Side-chain choices in a minibinder against a Flavobacterium DUF4406 protein

This site on the DUF4406 domain-containing protein from Flavobacterium posed a problem of mixed chemistry. A tyrosine, an isoleucine and an alanine offered nonpolar surface, but they lay among acidic side chains, lysines and exposed loop backbone. Covering a surface like that displaces water from polar groups, which is costly unless they find new partners.

The target sequence, possibly one domain of a larger protein: MNKTIYIAGKVTGLPAEPTALKFKEAQDELEAKGFDVINPIELINNPKEDWDVAMNKCLEALEYCDAIFMLPCYTDSKGAMIEHRTATKLGIQIYYELETII

The starting design, a 91-residue minibinder: SRESLSDMEPRIPKRQRHIEELDDPEGRERFRRRLDDLYEAAKRAQARGDEEEVQRAIEEIKRLIREFISFAVRLRAAQRAAGGGGAAAAQ

Here is the predicted structure of the unmutated complex.
């Protein structure tokens, strides 16, 4: 019954296009299951935006979400770890595998 | 598989609440009207059995919600900058 899912994962330091594809693939799968999705790459849509400003926007968007989906290797991302901690504080459901999201 | 209107309907009140909580009267009115119009269009399409139009309206509602969240996030960021910039809100 989760309605809006935020996708978190490593972006900084990775090639932009393969990374965007990973997020888009997860988004497509979640949308096929009937969920609304917040994709932070689409939300920011500005590769030049200051990291702190982008991070604050992502954390604000997370407040509108019912759950967060952590892409693999999220522990290698400072931003994704902040989002994970924030989700815990807010009581937002945390998922690690697409198959477990219902 | 495609989401049905009945799958989406329970989520509409939550989004109406989010829109009414927006700290921007003009934004509240714009998003309220757009959501109401799309939802009514989806209901009319379903009543006449036009499944393609139902799906188009559902997809437009999903896009509107993403647009709303982006707008609300940018509004709050701009309001924080105007208020002297700062720390993320305590949560």

All structures and effects on binding here were computed rather than measured, so treat them as a model's plausible guesses.

The starting binder met the target with helices 1 and 3. Helix 3 laid I69, A72, V73 and A77 across target residues I38, K57, E60, A61 and Y64, with several arginines alongside. Helix 1 reached the target's K3, T4, Y64 and D66. Each variant carried one mutation and was compared with the parent, meaning the best design up to that point.

1. D7S replaced an aspartate in binder helix 1 that had no steady contact with the target. With this mutation, the complex was predicted to form less readily, and the parent was kept. The variant could not be placed on the target with confidence. No lost contact explained this, though the aspartate may have helped to shape the beginning of its helix.

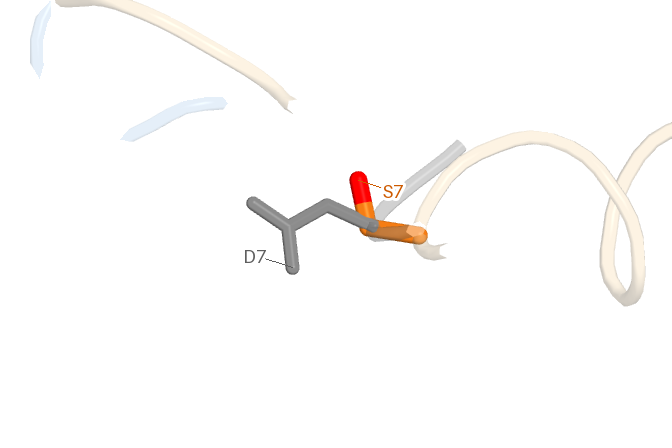
D7S laid onto the parent's pose, with the old side chain in gray and the new one in orange; target residues, blue in the close-ups, are too distant to be drawn here. Only one of the repeated predictions is pictured each time, with dashes for its possible hydrogen bonds; the discussion ignores those that don't recur across predictions.

2. R66H put histidine in place of a helix 3 arginine that formed a salt bridge with target E31. The variant was predicted to be roughly affinity-preserving and was not carried forward. H66 packed against target I38. Elsewhere, binder R15 gained a hydrogen bond to the backbone of target Y64, binder F68 settled against that tyrosine, and binder R74 no longer sat near the like charge of target K57. These changes may have offset the lost salt bridge, or the bridge may have been worth little.

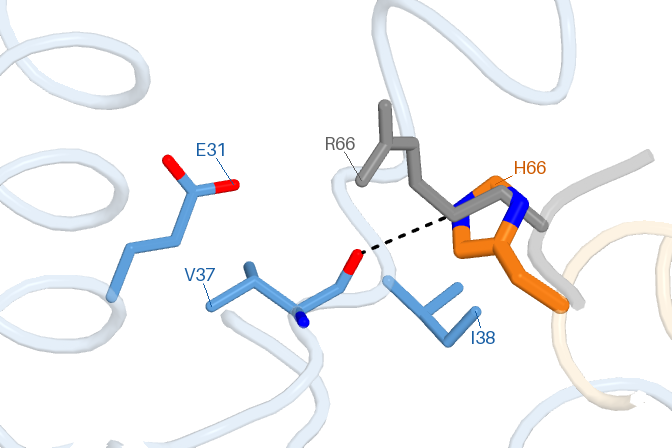
R66H, shown with target residues E31, V37 and I38.

3. A72L enlarged a helix 3 alanine that rested against target Y64. Its computed effect on binding was unfavorable, so the alanine stayed. No reliable bound arrangement emerged. A methyl group lets a helix lie very close to an aromatic ring, and leucine probably needed more room than the tyrosine left it.

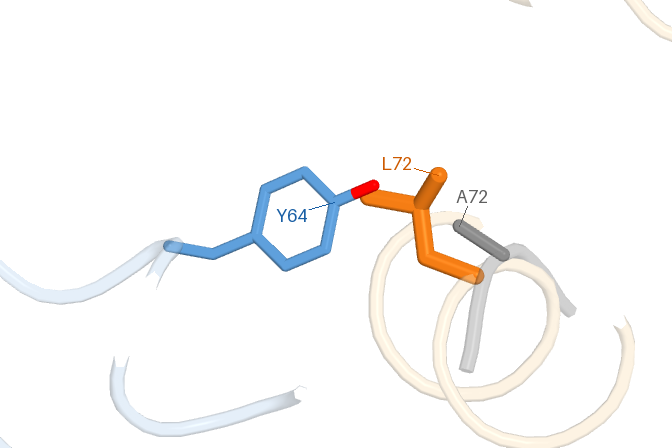
A72L laid onto the parent's pose beside target Y64.

4. D7G removed the side chain of the helix 1 aspartate, which had no consistent partner on the target. In the model the complex formed less readily, and D7 was retained. The binder's position was uncertain. Glycine tends to loosen helices, but serine had also done worse here, so a shared explanation would be that the carboxylate supported the local fold. The contacts could not settle this.

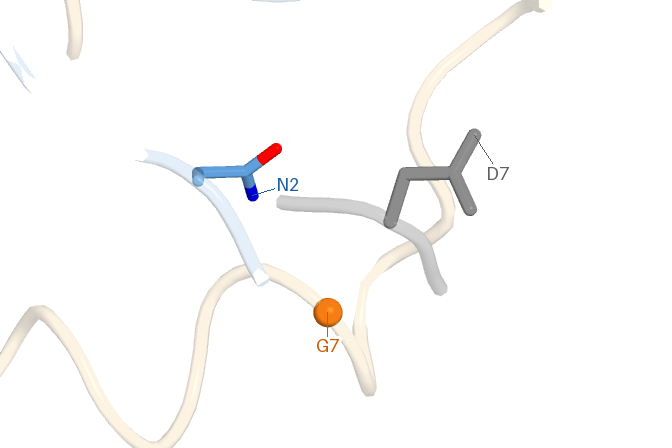
D7G, shown with target residue N2.

5. E3H changed a glutamate in the binder's N-terminal loop that only grazed target G34. The variant was predicted to be strongly affinity-lowering and was dropped. It had no dependable docking geometry, and so faint an original contact did not explain so large a loss. Possibly the rigid imidazole ring fitted poorly against the target backbone around G34.

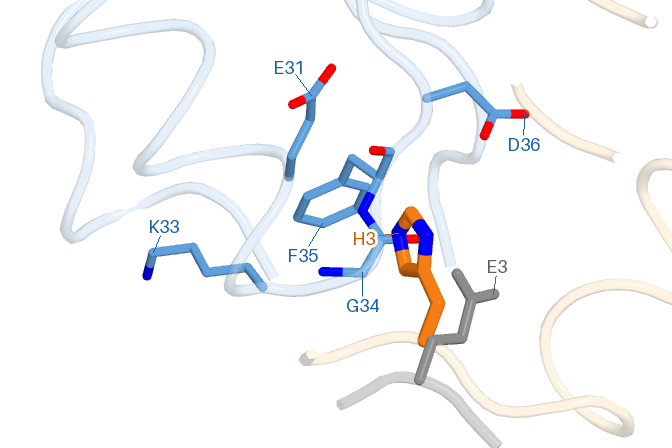
E3H laid onto the parent's pose, with target E31, K33, G34, F35 and D36.

6. K62H replaced a helix 3 lysine that lightly brushed target G34 and D36. The predicted effect on binding was highly unfavorable, and the parent stood. The model found no convincing placement for the variant. Lysine carries a positive charge on a long, flexible arm, which plausibly suited the acidic D36 and nearby backbone carbonyls. Histidine is shorter and mostly neutral, so it would have offered neither the reach nor the charge.

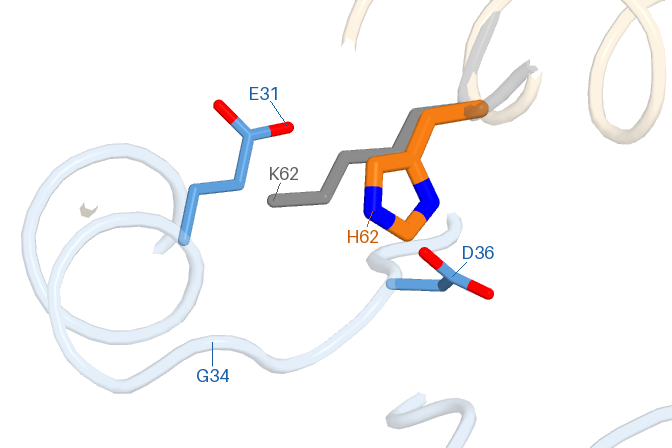
K62H laid onto the parent's pose, with target E31, G34 and D36.

7. F68V shrank a helix 3 phenylalanine that made marginal contact with target Y64. After this mutation, the complex was expected to form less readily, so F68 remained. The bound structure was too uncertain to read contacts from. Valine probably could not reach the tyrosine, and its branching close to the backbone also makes it a mediocre helix former.

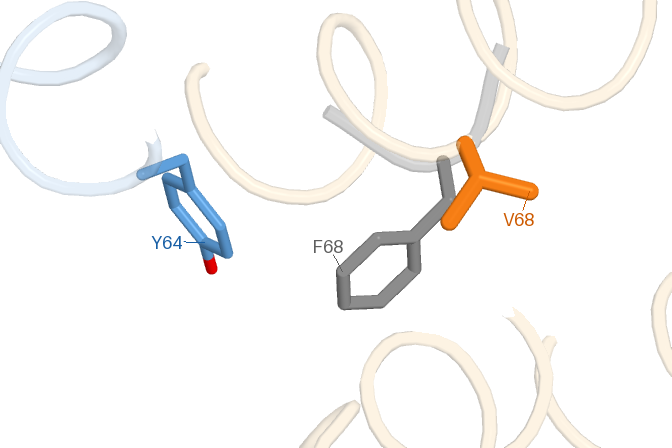
F68V, shown with target residue Y64.

8. R76Q neutralized a helix 3 arginine that was salt-bridged to target E60. The variant was modelled as affinity-lowering and was set aside. No well-defined complex came out of the prediction. Glutamine can donate hydrogen bonds to a carboxylate, but it is shorter than arginine and uncharged, which suggested that polarity alone was not enough opposite E60.

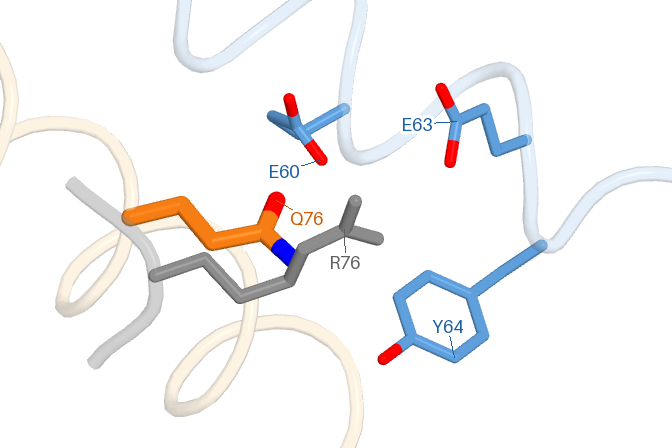
R76Q laid onto the parent's pose, with target E60, E63 and Y64.

9. V73W introduced tryptophan at a helix 3 valine nestled among target K57, E60 and A61. Its computed effect on binding was very unfavorable, and valine was kept. The binder no longer docked with any certainty. Valine had already been in contact with the target helix, so the much larger indole likely held the two helices apart and disturbed the neighboring contacts.

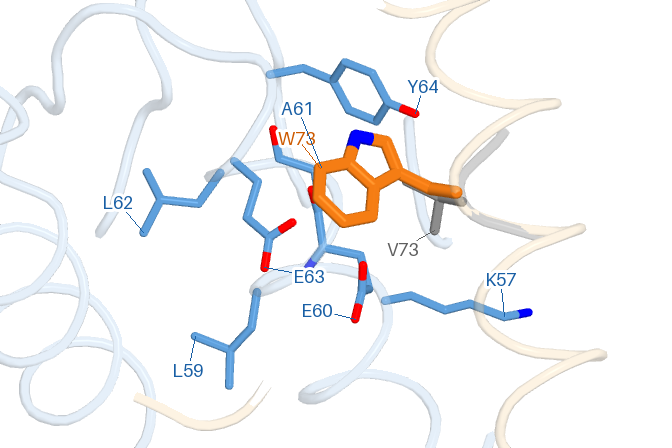
V73W laid onto the parent's pose, with target residues including K57, E60, A61 and Y64.

10. R76M exchanged the helix 3 arginine paired with target E60 for methionine. With this change, the complex was predicted to form far less readily, and the parent was unchanged. There was no trustworthy pose to inspect. Methionine keeps much of arginine's length but has neither its charge nor its hydrogen bond donors. Together with the milder loss from glutamine, this pointed to the charged head group as the useful part beside this acidic stretch of the target.

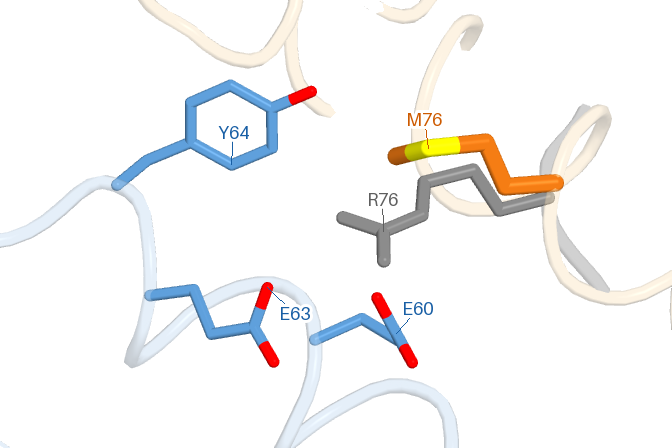
R76M laid onto the parent's pose, with target E60, E63 and Y64.

11. S1I changed the binder's first residue, a loop serine just within reach of target A32. The variant was predicted to be affinity-lowering, so serine stayed. Its placement on the target was unresolved, and the slight original contact offered little explanation. A bulky hydrophobic group may have been hard to accommodate at the end of the chain.

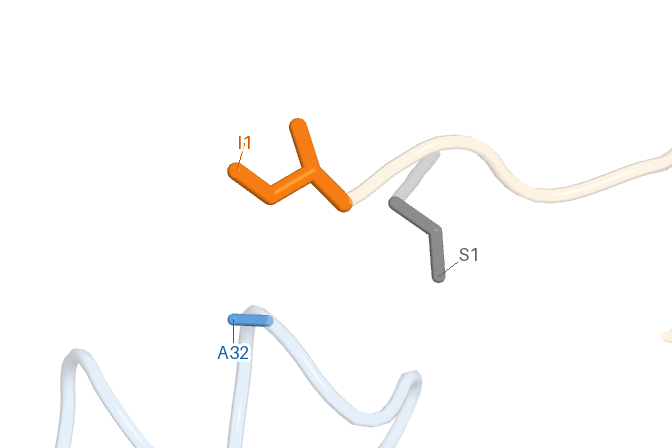
S1I laid onto the parent's pose beside target A32.

12. R11S shortened a helix 1 arginine that lay against target K3. The predicted effect on binding was favorable, and this variant became the parent. S11 only skimmed target N2. Meanwhile binder R15 gained a hydrogen bond to the backbone of target Y64, binder F68 packed against that tyrosine, and binder R66 lost its salt bridge with target E31. Removing a large cation from beside a lysine may have let the binder seat more comfortably. The same R15 and F68 contacts had appeared with R66H for no net gain, so they were probably not the whole reason.

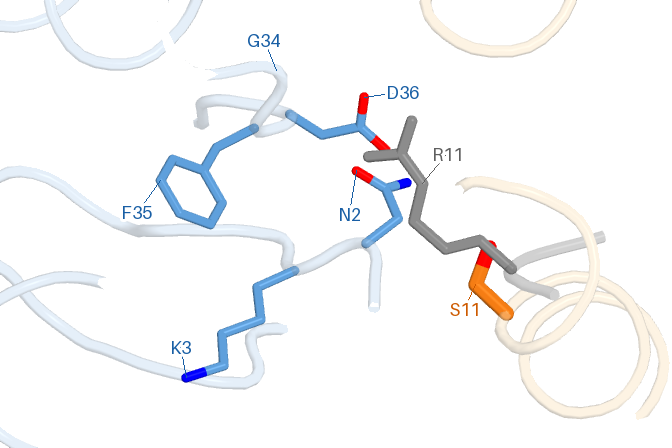
R11S, shown with target N2, K3, G34, F35 and D36.

13. R74D reversed the charge of a helix 3 arginine that donated a hydrogen bond to the backbone of target L43 and sat close to target K57. In the model the complex formed more readily, and the mutation was carried forward along with R11S. D74 made a salt bridge with K57. Turning a likely repulsion into an attraction appeared to be worth more than the hydrogen bond that was given up, a reminder to check a residue's charged neighbors as well as its direct partner.

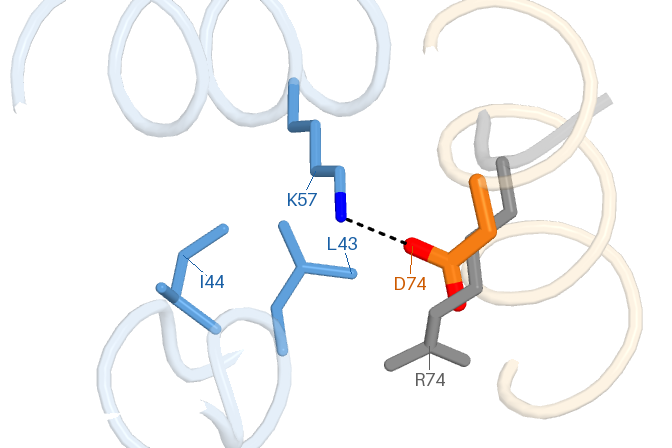
R74D, shown with target L43, I44 and K57.

14. I65K placed lysine at a helix 3 isoleucine that had only glancing contact with target D36. The variant was computed to be strongly affinity-lowering, and I65 was retained. No credible bound pose remained, and hence no evidence of a new salt bridge with D36. Isoleucine may have supported the binder's own packing, or occupied a spot too sheltered from water for a charge. A nearby acid does not guarantee that a lysine can recover the cost of shedding its water.

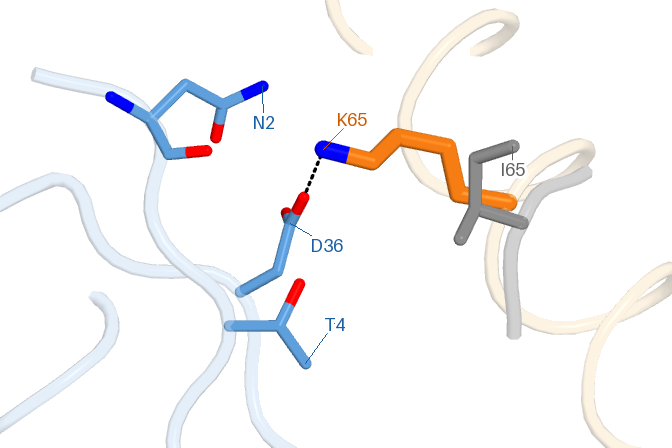
I65K, shown with target N2, T4 and D36.

15. E3V substituted valine for the N-terminal loop glutamate that grazed target G34. Its predicted effect on binding was favorable, and it joined R11S and R74D in the parent. V3 packed against target N2 and G34. Binder S1 also gained a backbone-to-backbone hydrogen bond with target A32, and binder K62 gained a hydrogen bond to the backbone of G34. A compact nonpolar side chain probably let the loop lie closer to the target. Histidine had also removed the negative charge, on an earlier parent, yet did far worse, so shape likely mattered more than neutralization.

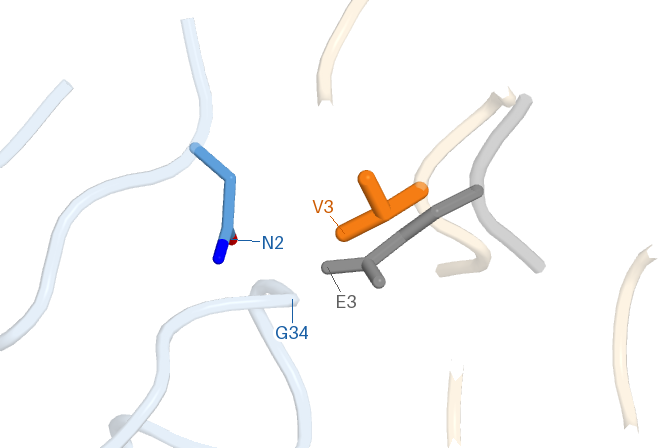
E3V, shown with target N2 and G34.

16. H18L replaced a helix 1 histidine that leaned on target Y64. With leucine there, the complex was predicted to form far less readily, and histidine was kept. L18 still contacted the tyrosine, but the backbone hydrogen bond between binder S1 and target A32 disappeared. That loss, well away along the chain, hinted at a shift in how the binder sat. Histidine's flat, polar ring may have fitted Y64 in a way that leucine could not, although the contacts explained the size of the drop poorly.

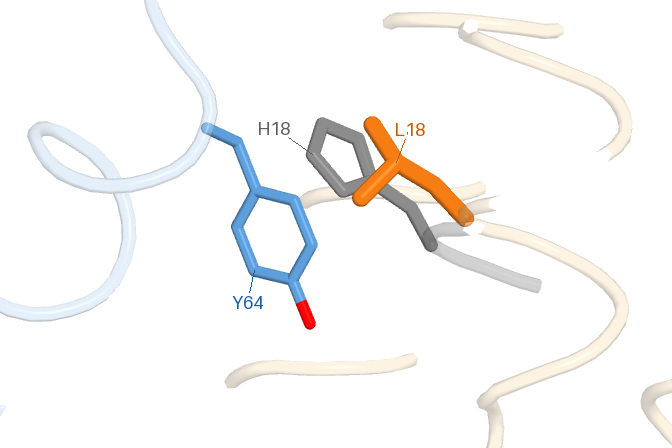
H18L, shown with target residue Y64.

17. H18S put a small polar residue in place of the same histidine against target Y64. The variant was predicted to be affinity-lowering, though less severely than H18L, and was not adopted. S18 also touched the tyrosine, so the contacts did not account for the loss. One reading of both results was that serine preserved some of histidine's polarity, while neither replacement supplied its ring.

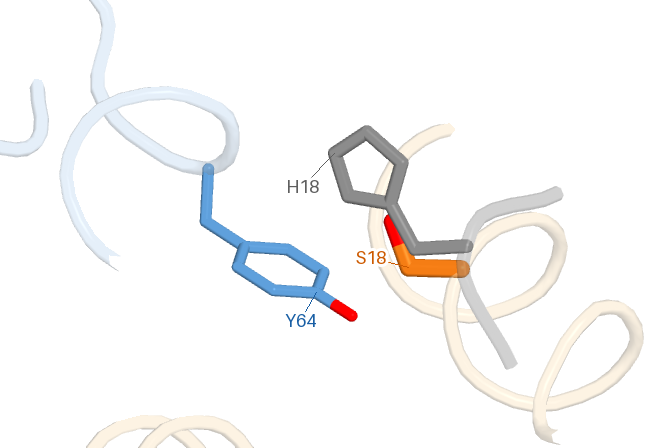
H18S, shown with target residue Y64.

The best design overall combined R11S, R74D and E3V, and it was predicted to bind far better than the starting design, with a confidently modelled interface.

Its sequence: SRVSLSDMEPSIPKRQRHIEELDDPEGRERFRRRLDDLYEAAKRAQARGDEEEVQRAIEEIKRLIREFISFAVDLRAAQRAAGGGGAAAAQ

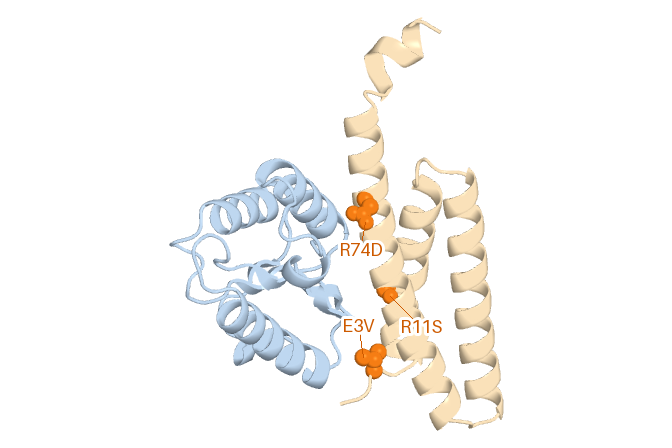
The whole final complex, with the target in pale blue, the binder in pale orange and the side chains that differ from the start as orange spheres.

As for what this target wants from a binder, the predictions favored a closely fitted nonpolar center on helix 3. In the final model, binder I69 covered target I38, A61 and Y64, binder V73 sat among target K57, E60 and A61, and binder A77 lay against K57. Target Y64 was also surrounded by the binder's A72, F68 and H18. Small side chains were preferred at binder positions 72 and 73, and the original rings at 18 and 68. I69 and A77 were never varied, so their roles rested on modelled contacts alone.

Around that center, the predictions favored complementary charges, most clearly an acid at binder position 74 facing target K57. Arginine was preferred at 76 beside target E60, although in the final model it packed against that glutamate while binder R80 made the salt bridge. Lysine was preferred at 62, where it reached the backbone of target G34 and lay against D36. Binder K14 paired with target D66, and binder R66 ended up paired with target D36, though position 66 had earlier tolerated histidine.

At the edge, the favored residues were compact ones, valine at binder position 3 and serine at 1 and 11. Binder S1 and D7 made backbone hydrogen bonds with target A32 and N2 respectively, binder P10 rested on target M1, and binder R15 hydrogen-bonded to target T4 and the backbone of Y64.

On the binder, the predictions argued against arginine at 11 or 74 next to the target's lysines, extra bulk at 72 or 73, neutral replacements at 76, histidine at 3 or 62, and lysine at 65. They also favored caution with residues such as D7 and I65, which had shown little or no contact with the target and still proved costly to replace in the model.